Scientist: How does a binder hold a surface where acidic and polar side chains sit among aromatic rings and stretches of backbone? It has to cover the greasy parts without stranding the polar ones. That is the problem posed by this SRPBCC family protein from Thermomonas.

The target sequence is MANRNWVLAGMLVALPAIAEDVAFEGHTLEVDASREARPIMGMRGTRYSIPGSASQIVGRVQYCAAQQPAAITIESVDAEAGRLVAGSRAAYRQKGRRSVRARMTVETGEGNFLVVFTDLATASADTGGFAPLIQQDGAGWESALEAVIGIEQPLLDCMFR

The starting nanobody, numbered sequentially along its chain, is QVQLQESGGGLVQAGDSLRLSCAASGRTSSIRVTGWFRQAPGKEREFVAGILWPNGNTHYADFVKGRFTISRDNVKNTVYLQMNSLKPEDTAVYYCAARNRFLLNSKPEKYDYWGQGTQVTVSS

The two are predicted to dock like this:
């Protein structure tokens, strides 16, 4: 009765209109499946355990990110909230030279941290402009995300040193 | 660099259990991930399970979820694959592989180091 309307044709879409989760190389992608292009809205990694308070861990993230000035530009650090926000970028090859950029957010808790990438975009030398990553065959999203994961690796190596 | 040696394979009957071991030596401090792969005759090598070295996070292929468990002994630098409720379709050479990056992924070409493999044969 009312539960059918409340459960609602919109809610019967197995995924929220907001996101679909897709596994990719040990990460979870957030894809907007409500749009035909299937833009990739975000990518989150594993929640890592590491000794320390949230503020101590974010301080270590700040130090480790600063070791990669070509790939990571720190935009804000909030030790009380346990959050660091940075711009990130990498070059890669896919039928020529390409660039990928993403907003990198690191959320820290007591004894843990999580790296999340959002605002994912790619550009070719031919187009000159950044466009969102889309989960479509032939769009090259796999290679772009591999490059973003490549940004993550030296950060993680520093964190676990 | 890194040397990997599998052991624990053998011939068992359907429903039996086996425990595979992967001992790592050499520059083991560079290892971030160990994965198990398998290859049946005429098939491509396929991912079975993986484990992150620093924190023990695990990932499993869908076909083995619930039956196999990957674990690690930090002191011995050894990774185990506990295989329960074995089926004839689990018959394969099982390979241990390691990589210097934190990805838990299923693609064999992403792994830097490989063992020689250990045969598992499950009879009806």
């Amino acid at each position: 009765m009312a539960n059918r309307n409340w459960v609602l044709a919109g809610m019967l879409v197995a995924l929220p209109a907001i996101a679909e989760d897709v596994a990719f190389e040990g990460h979870t992608l957030e894809v907007d499946a409500s749009r035909e292009a299937r833009p990739i809205m975000g990518m989150r990694g594993t929640r890592y355990s590491i000794p320390g308070s949230a503020s101590q861990i974010v301080g270590r993230v700040q130090y480790c990110a600063a070791q990669q000035p070509a790939a990571i530009t720190i935009e804000s650090v909030d030790a009380e909230a346990g959050r660091l926000v940075a711009g990130s970028r990498a070059a890669y090859r896919q039928k020529g030279r390409r660039s990928v950029r993403a907003r990198m957010t690191v959320e820290t808790g007591e004894g843990n941290f999580l790296v999340v990438f959002t605002d994912l975009a790619t550009a070719s030398a031919d187009t000159g402009g950044f466009a969102p990553l889309i989960q479509q065959d032939g769009a090259g999203w796999e290679s772009a995300l591999e490059a973003v994961i490549g940004i993550e690796q030296p950060l993680l190596d520093c964190m676990f040193r | 660099q890194v040397q990997l040696q599998e052991s624990g394979g053998g011939l068992v009957q359907a429903g039996d259990s086996l425990r595979l071991s992967c001992a790592a030596s050499g520059r083991t401090s560079s290892i971030r991930v160990t994965g198990w792969f398998r290859q049946a005759p005429g098939k491509e090598r396929e991912f079975v399970a993986g484990i992150l070295w620093p924190n023990g996070n695990t990932h499993y292929a869908d076909f083995v979820k619930g039956r196999f468990t990957i674990s690690r002994d930090n002191v011995k630098n050894t990774v185990y694959l506990q295989m329960n409720s074995l089926k004839p379709e689990d018959t394969a050479v099982y390979y241990c592989a390691a990589r210097n990056r934190f990805l838990l992924n299923s693609k064999p070409e992403k792994y830097d180091y490989w063992g020689q493999g250990t045969q598992v044969t499950v009879s009806s």

Colleague: The structures are computed, and each swap's effect is inferred from a predicted interface, so nothing here is measured. At the start, the binder's CDR2 lies against the target's loop around Tyr48. CDR3 reaches from target Glu25 and Gly26 to the helix carrying Gln153, Leu156, Asp157 and Phe160.

Scientist: The first round makes Phe102→His and Leu104→His in CDR3. Phe102 rests on those four helix residues and hydrogen-bonds to Gln153 through its backbone, while Leu104 pairs backbones with target Gly26. What happens to affinity?

Colleague: Predicted affinity decreases, and the variant has no reliable pose. Two more polar side chains may be costly to bury, but I can't separate their effects.

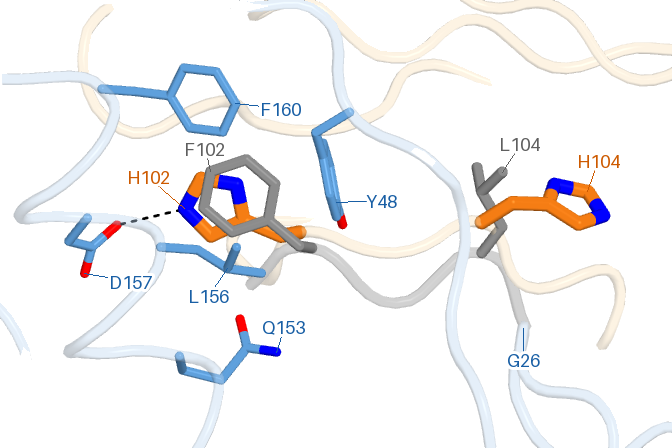
Phe102→His and Leu104→His near target Gly26, Gln153 and Phe160, with old side chains gray, new ones orange and target residues blue. Dashes in these pictures mark polar contacts in a single prediction; the description keeps to bonds found in a majority of the models.

Scientist: Next is Leu52→Ile in CDR2, where leucine leans on target Thr46 and Tyr48. Does the variant gain or lose affinity?

Colleague: It is predicted to lose affinity, with no dependable placement. Isoleucine is just as greasy but branches nearer the backbone, so shape probably matters here.

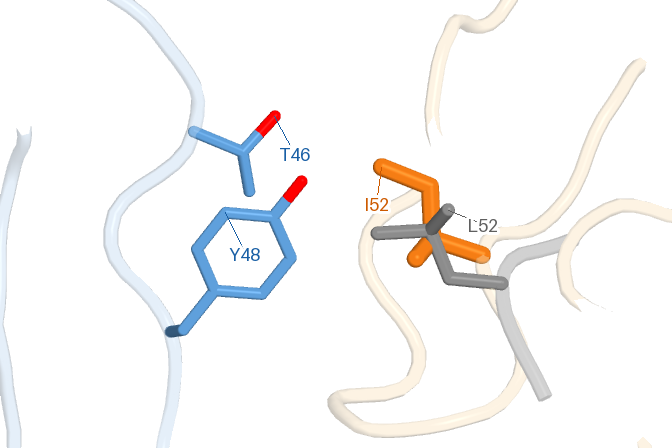
Leu52→Ile beside target Thr46 and Tyr48.

Scientist: Asn55, also in CDR2, only grazes the target from Thr46 to Ser49. Does Asn55→Asp weaken or strengthen the grip?

Colleague: It strengthens the modelled grip, and this becomes the working design. Asp55 settles against target Ser49 and hydrogen-bonds to its backbone. A carboxylate is a strong acceptor, which may turn a glancing contact into a useful one.

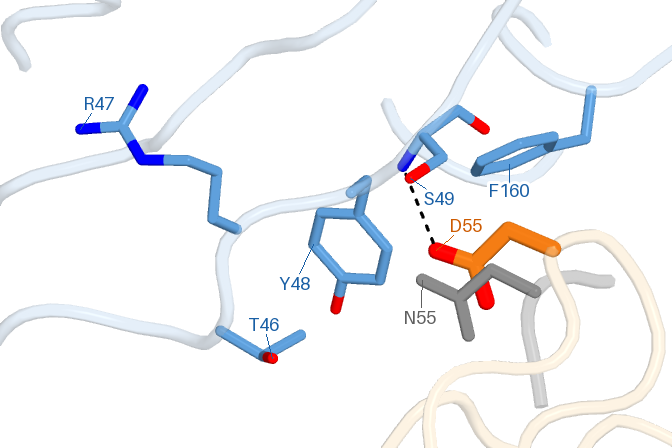
Asn55→Asp with target Arg47, Tyr48 and Ser49.

Scientist: Now Asn57→Asp with Leu104→Gln. In CDR2, Asn57 hydrogen-bonds to the backbone of target Arg47, while Leu104 just brushes target Gly26. Is binding up, down or flat?

Colleague: Sharply down in the prediction, with no trustworthy pose. Aspartate lacks the amide's hydrogen-bond donor and adds a second acid near Asp55. Either could hurt, as could the glutamine.

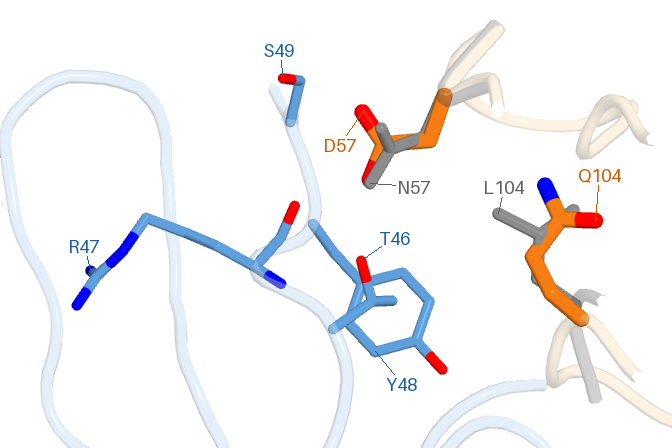
Asn57→Asp and Leu104→Gln, laid onto the earlier pose near target Thr46 and Arg47.

Scientist: Take Asp55→Asn with Arg101→Tyr. Asp55 holds target Ser49, and Arg101 in CDR3 lies against target Gln153. What is the net effect?

Colleague: A large predicted loss, and no clear docking. Asn55 is compatible with a pose in the starting design, so I suspect the tyrosine adds trouble beyond giving up the aspartate's bond.

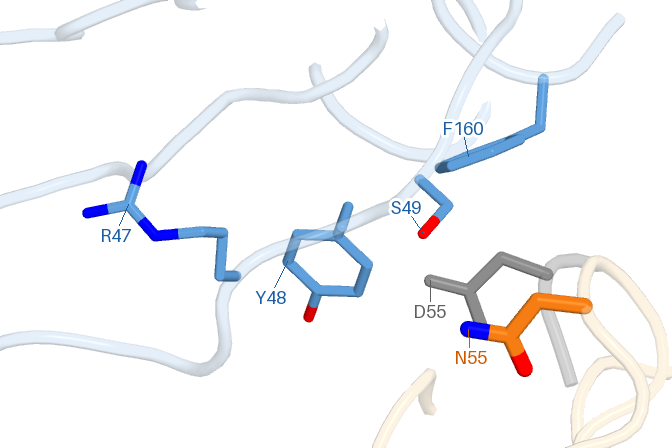
The Asp55→Asn swap near target Arg47, Ser49 and Phe160.

Scientist: Arg99, at the base of CDR3, makes no lasting contact with the target. Is binding lost with Arg99→Phe?

Colleague: No, predicted binding improves, and Phe99 joins Asp55 in the working design. It makes no lasting contact either, so the interface doesn't explain the gain. It might support the loop's shape, but that is conjecture.

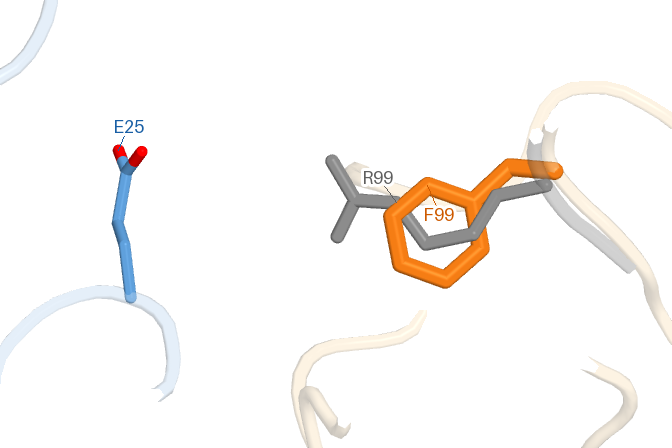
Arg99→Phe with target Glu25.

Scientist: How does Leu104→Gln alone affect affinity? The leucine still only skims target Gly26.

Colleague: Computed affinity decreases, although Gln104 pairs its backbone with Gly26. That bond needs no particular side chain, and it doesn't account for the decline. Leucine's nonpolar character may be worth more.

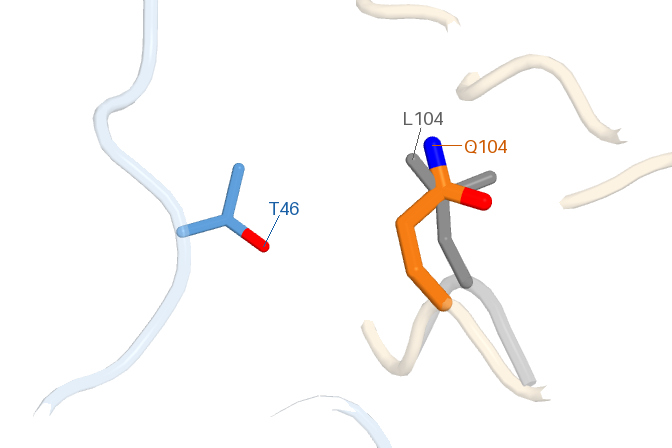
Leu104→Gln near target Thr46.

Scientist: This round puts Asn57→Asp and Leu104→Gln on the design carrying Phe99. Asn57 touches target Thr46 and bonds to the Arg47 backbone, and Leu104 grazes target Gly26. Does affinity rise or fall?

Colleague: It is predicted to fall steeply, with no settled pose. Gln104 alone keeps a pose and costs less, so the extra damage points to Asp57. A neutral amide seems better suited to that stretch of target backbone.

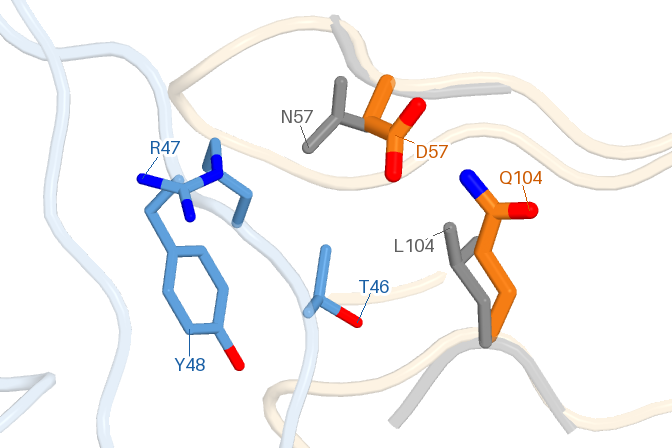
Asn57→Asp and Leu104→Gln, laid onto the earlier pose beside target Thr46, Arg47 and Tyr48.

Scientist: Phe102 covers target Leu156, Asp157 and Phe160, with its backbone bonded to Gln153. What does Phe102→Asn do to the grip?

Colleague: It greatly weakens the predicted grip, leaving the placement uncertain. In this loop as it stands, a small amide apparently can't replace the ring's broad contact.

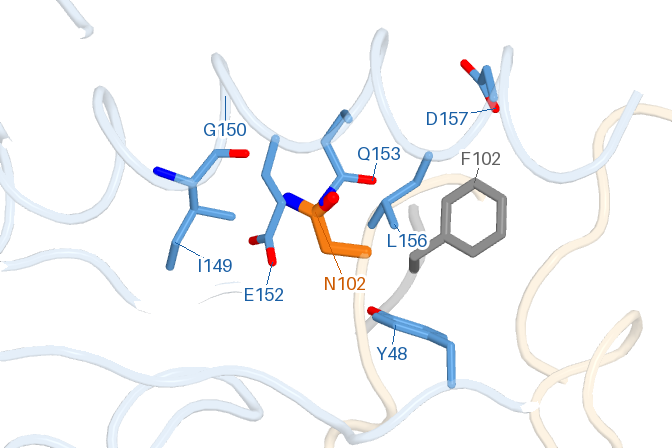
Phe102→Asn, laid onto the earlier pose near target Gln153, Leu156 and Asp157.

Scientist: Then Phe102→Asn with Leu103→Gly. Phe102 has those same helix contacts, and Leu103 rests on target Glu25. Up, down or flat?

Colleague: Far up, as modelled, and both swaps enter the working design. The binder shifts. Asn102 still lies on target Leu156, Asp157 and Phe160, bonds through its backbone to Gln153 and Asp157, and also hydrogen-bonds to Asp157's backbone. Gly103 only brushes target Tyr48 and Leu156.

Binder Leu52 now reaches Phe160, and Asn57 gains Tyr48 and a bond to the Ser49 backbone. In exchange, Asp55 lets go of Ser49, and CDR1's Arg32 loses its salt bridge to target Asp157. Glycine's small size and flexibility probably let the loop reseat where asparagine is useful. It rescues Asn102, but its value alone is untested.

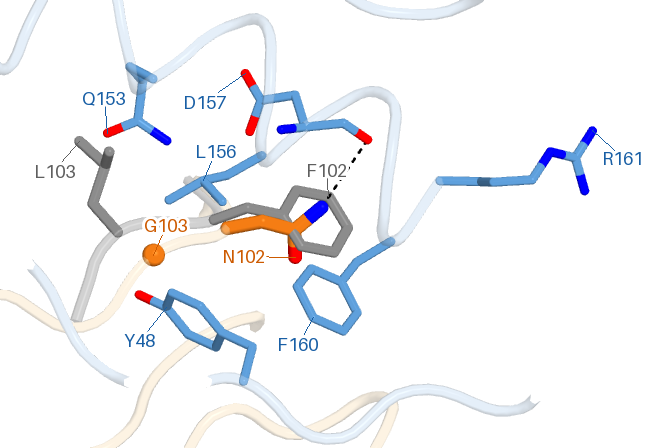
Phe102→Asn and Leu103→Gly near target Tyr48, Gln153, Asp157 and Phe160, with the old binder laid onto the new pose.

Scientist: Now Asn102→Phe with Leu104→Phe. Asn102 has its bonds to the helix, and Leu104 now sits on target Thr46 and Tyr48, its backbone bonded to Tyr48. What is the net effect?

Colleague: A large net loss in predicted binding. Phe102 touches target Tyr48 and the helix but keeps only the bond to Gln153, and Phe104 pairs backbones with target Gly26. The binder slides toward its earlier pose, regaining the Arg32 bridge and Asp55's bond while Leu52 and Asn57 lose their new contacts. One or both rings may be too bulky for the reseated loop.

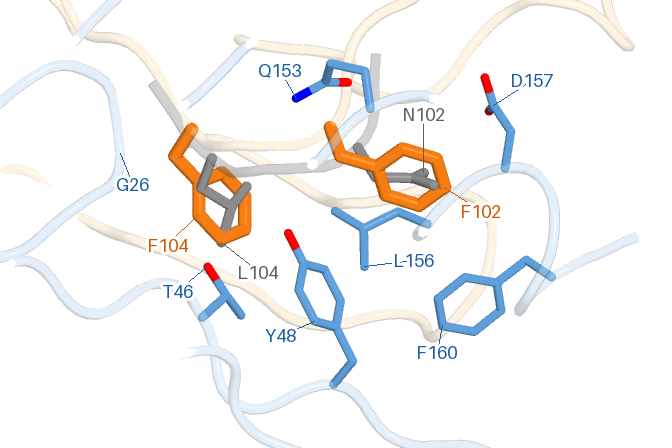
Asn102→Phe and Leu104→Phe near target Gly26, Tyr48 and Asp157, with the old binder laid onto the new pose.

Scientist: Is binding lost with Asn102→Leu and Lys110→Gly? Asn102 is bonded to target Gln153 and Asp157, while Lys110 in CDR3 hardly reaches Gln153.

Colleague: Yes, predicted binding declines heavily, and no pose is convincing. Leucine's side chain can't hydrogen-bond, and glycine at 110 could loosen the loop. Either may be responsible.

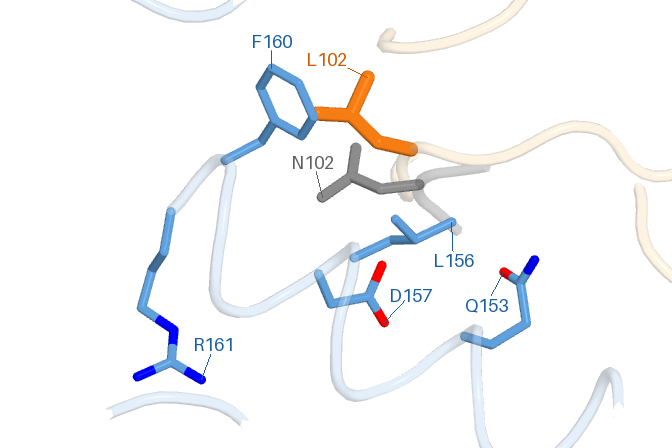
The Asn102→Leu swap near target Gln153, Asp157 and Phe160.

Scientist: Asn105 in CDR3 lies against target Glu25. How does Asn105→Lys affect affinity?

Colleague: Predicted affinity decreases greatly. Lys105 hydrogen-bonds to target Gln153 and gives up the Glu25 contact. A nearby acid doesn't guarantee a salt bridge, and lysine may simply be too long for this spot.

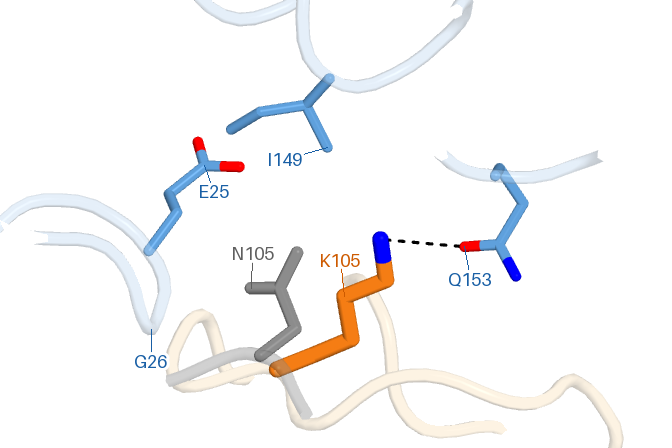
Asn105→Lys with target Glu25, Ile149 and Gln153.

Scientist: Its neighbor Ser106 touches target Glu25 and hydrogen-bonds to the backbones of Glu25 and Gly26. Does Ser106→Lys gain or lose affinity?

Colleague: It loses a great deal in the prediction, and has no reliable pose. A short hydroxyl can tuck against the target's backbone in a way that lysine probably can't.

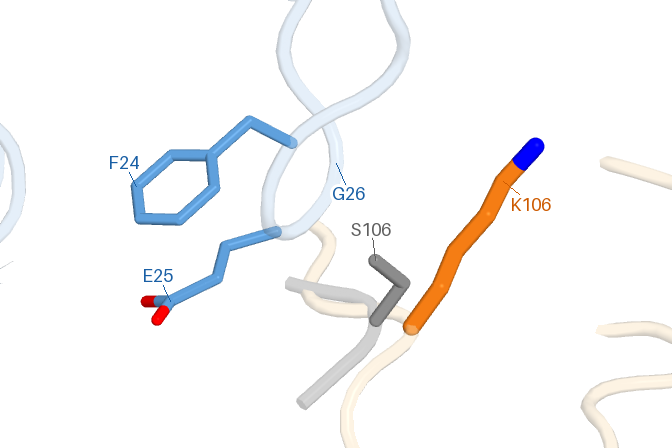
Ser106→Lys beside target Phe24, Glu25 and Gly26.

Scientist: Leu52 now contacts two target rings, Tyr48 and Phe160. Does Leu52→Tyr weaken or strengthen the grip?

Colleague: It weakens the computed grip greatly. Tyr52 touches both rings, but the binder moves. Asn57 loses target Tyr48 and Ser49, while the older Arg32 and Asp55 contacts return. Along with the isoleucine result, that suggests a position sensitive to both size and branching.

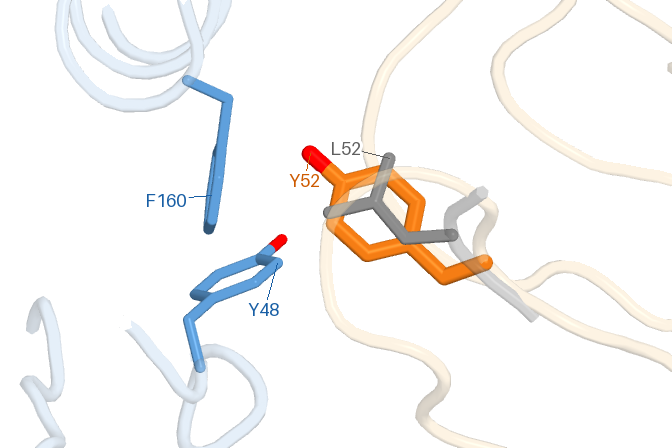
Leu52→Tyr with target Tyr48 and Phe160.

Scientist: Arg101 lies along target Gln153 and now forms a salt bridge with Asp157. With Arg101→Tyr alone, is binding up, down or flat?

Colleague: Far down, by prediction, without a dependable pose. Tyrosine can't supply the charge for that bridge. It also accompanies a loss in the earlier pose, which lacks the bridge, so arginine's flexible reach may matter too.

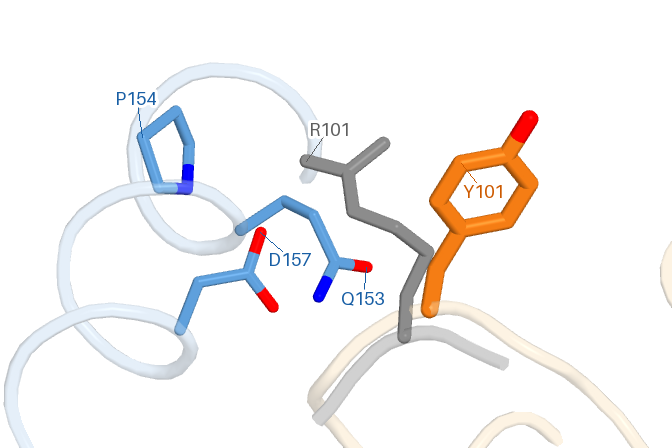
Arg101→Tyr, laid onto the earlier pose near target Gln153, Pro154 and Asp157.

Scientist: Which design comes out best overall?

Colleague: The one carrying Asn55→Asp, Arg99→Phe, Phe102→Asn and Leu103→Gly. Its interface is modelled with confidence, and it is predicted to bind far better than the start.

Its sequence is QVQLQESGGGLVQAGDSLRLSCAASGRTSSIRVTGWFRQAPGKEREFVAGILWPDGNTHYADFVKGRFTISRDNVKNTVYLQMNSLKPEDTAVYYCAAFNRNGLNSKPEKYDYWGQGTQVTVSS

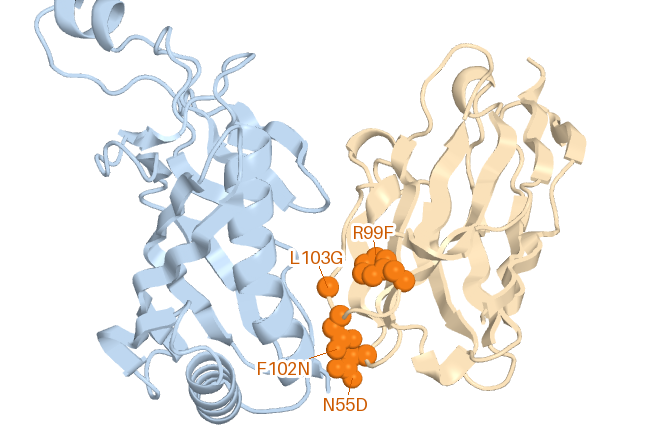
The whole final complex, with the target pale blue, the binder pale orange and side chains that differ from the start as orange spheres.

Scientist: So what does this target want from a binder?

Colleague: Against its helix, the predictions favor a long positive side chain at binder position 101, pairing with Asp157, and a small amide at 102, provided glycine follows at 103. Around target Tyr48 they favor leucines at 52 and 104, with neutral Asn57 bonding to the Ser49 backbone. Asp55 ends up against target Phe160, and Phe99 helps without steady contact.

At target Glu25 and Gly26 they favor short polar residues, Asn105 and Ser106. Binder Lys107 bridges to target Glu25 and Glu146, and His59 rests on Gly26, though neither is varied here.

They disfavor lysine at 105 or 106, tyrosine at 52 or 101, isoleucine at 52, glutamine at 104 and probably an acid at 57, as well as rings at 102 and 104 together. Above all, they favor judging neighboring swaps jointly, since Asn102 is a predicted liability beside leucine and part of the largest gain beside glycine.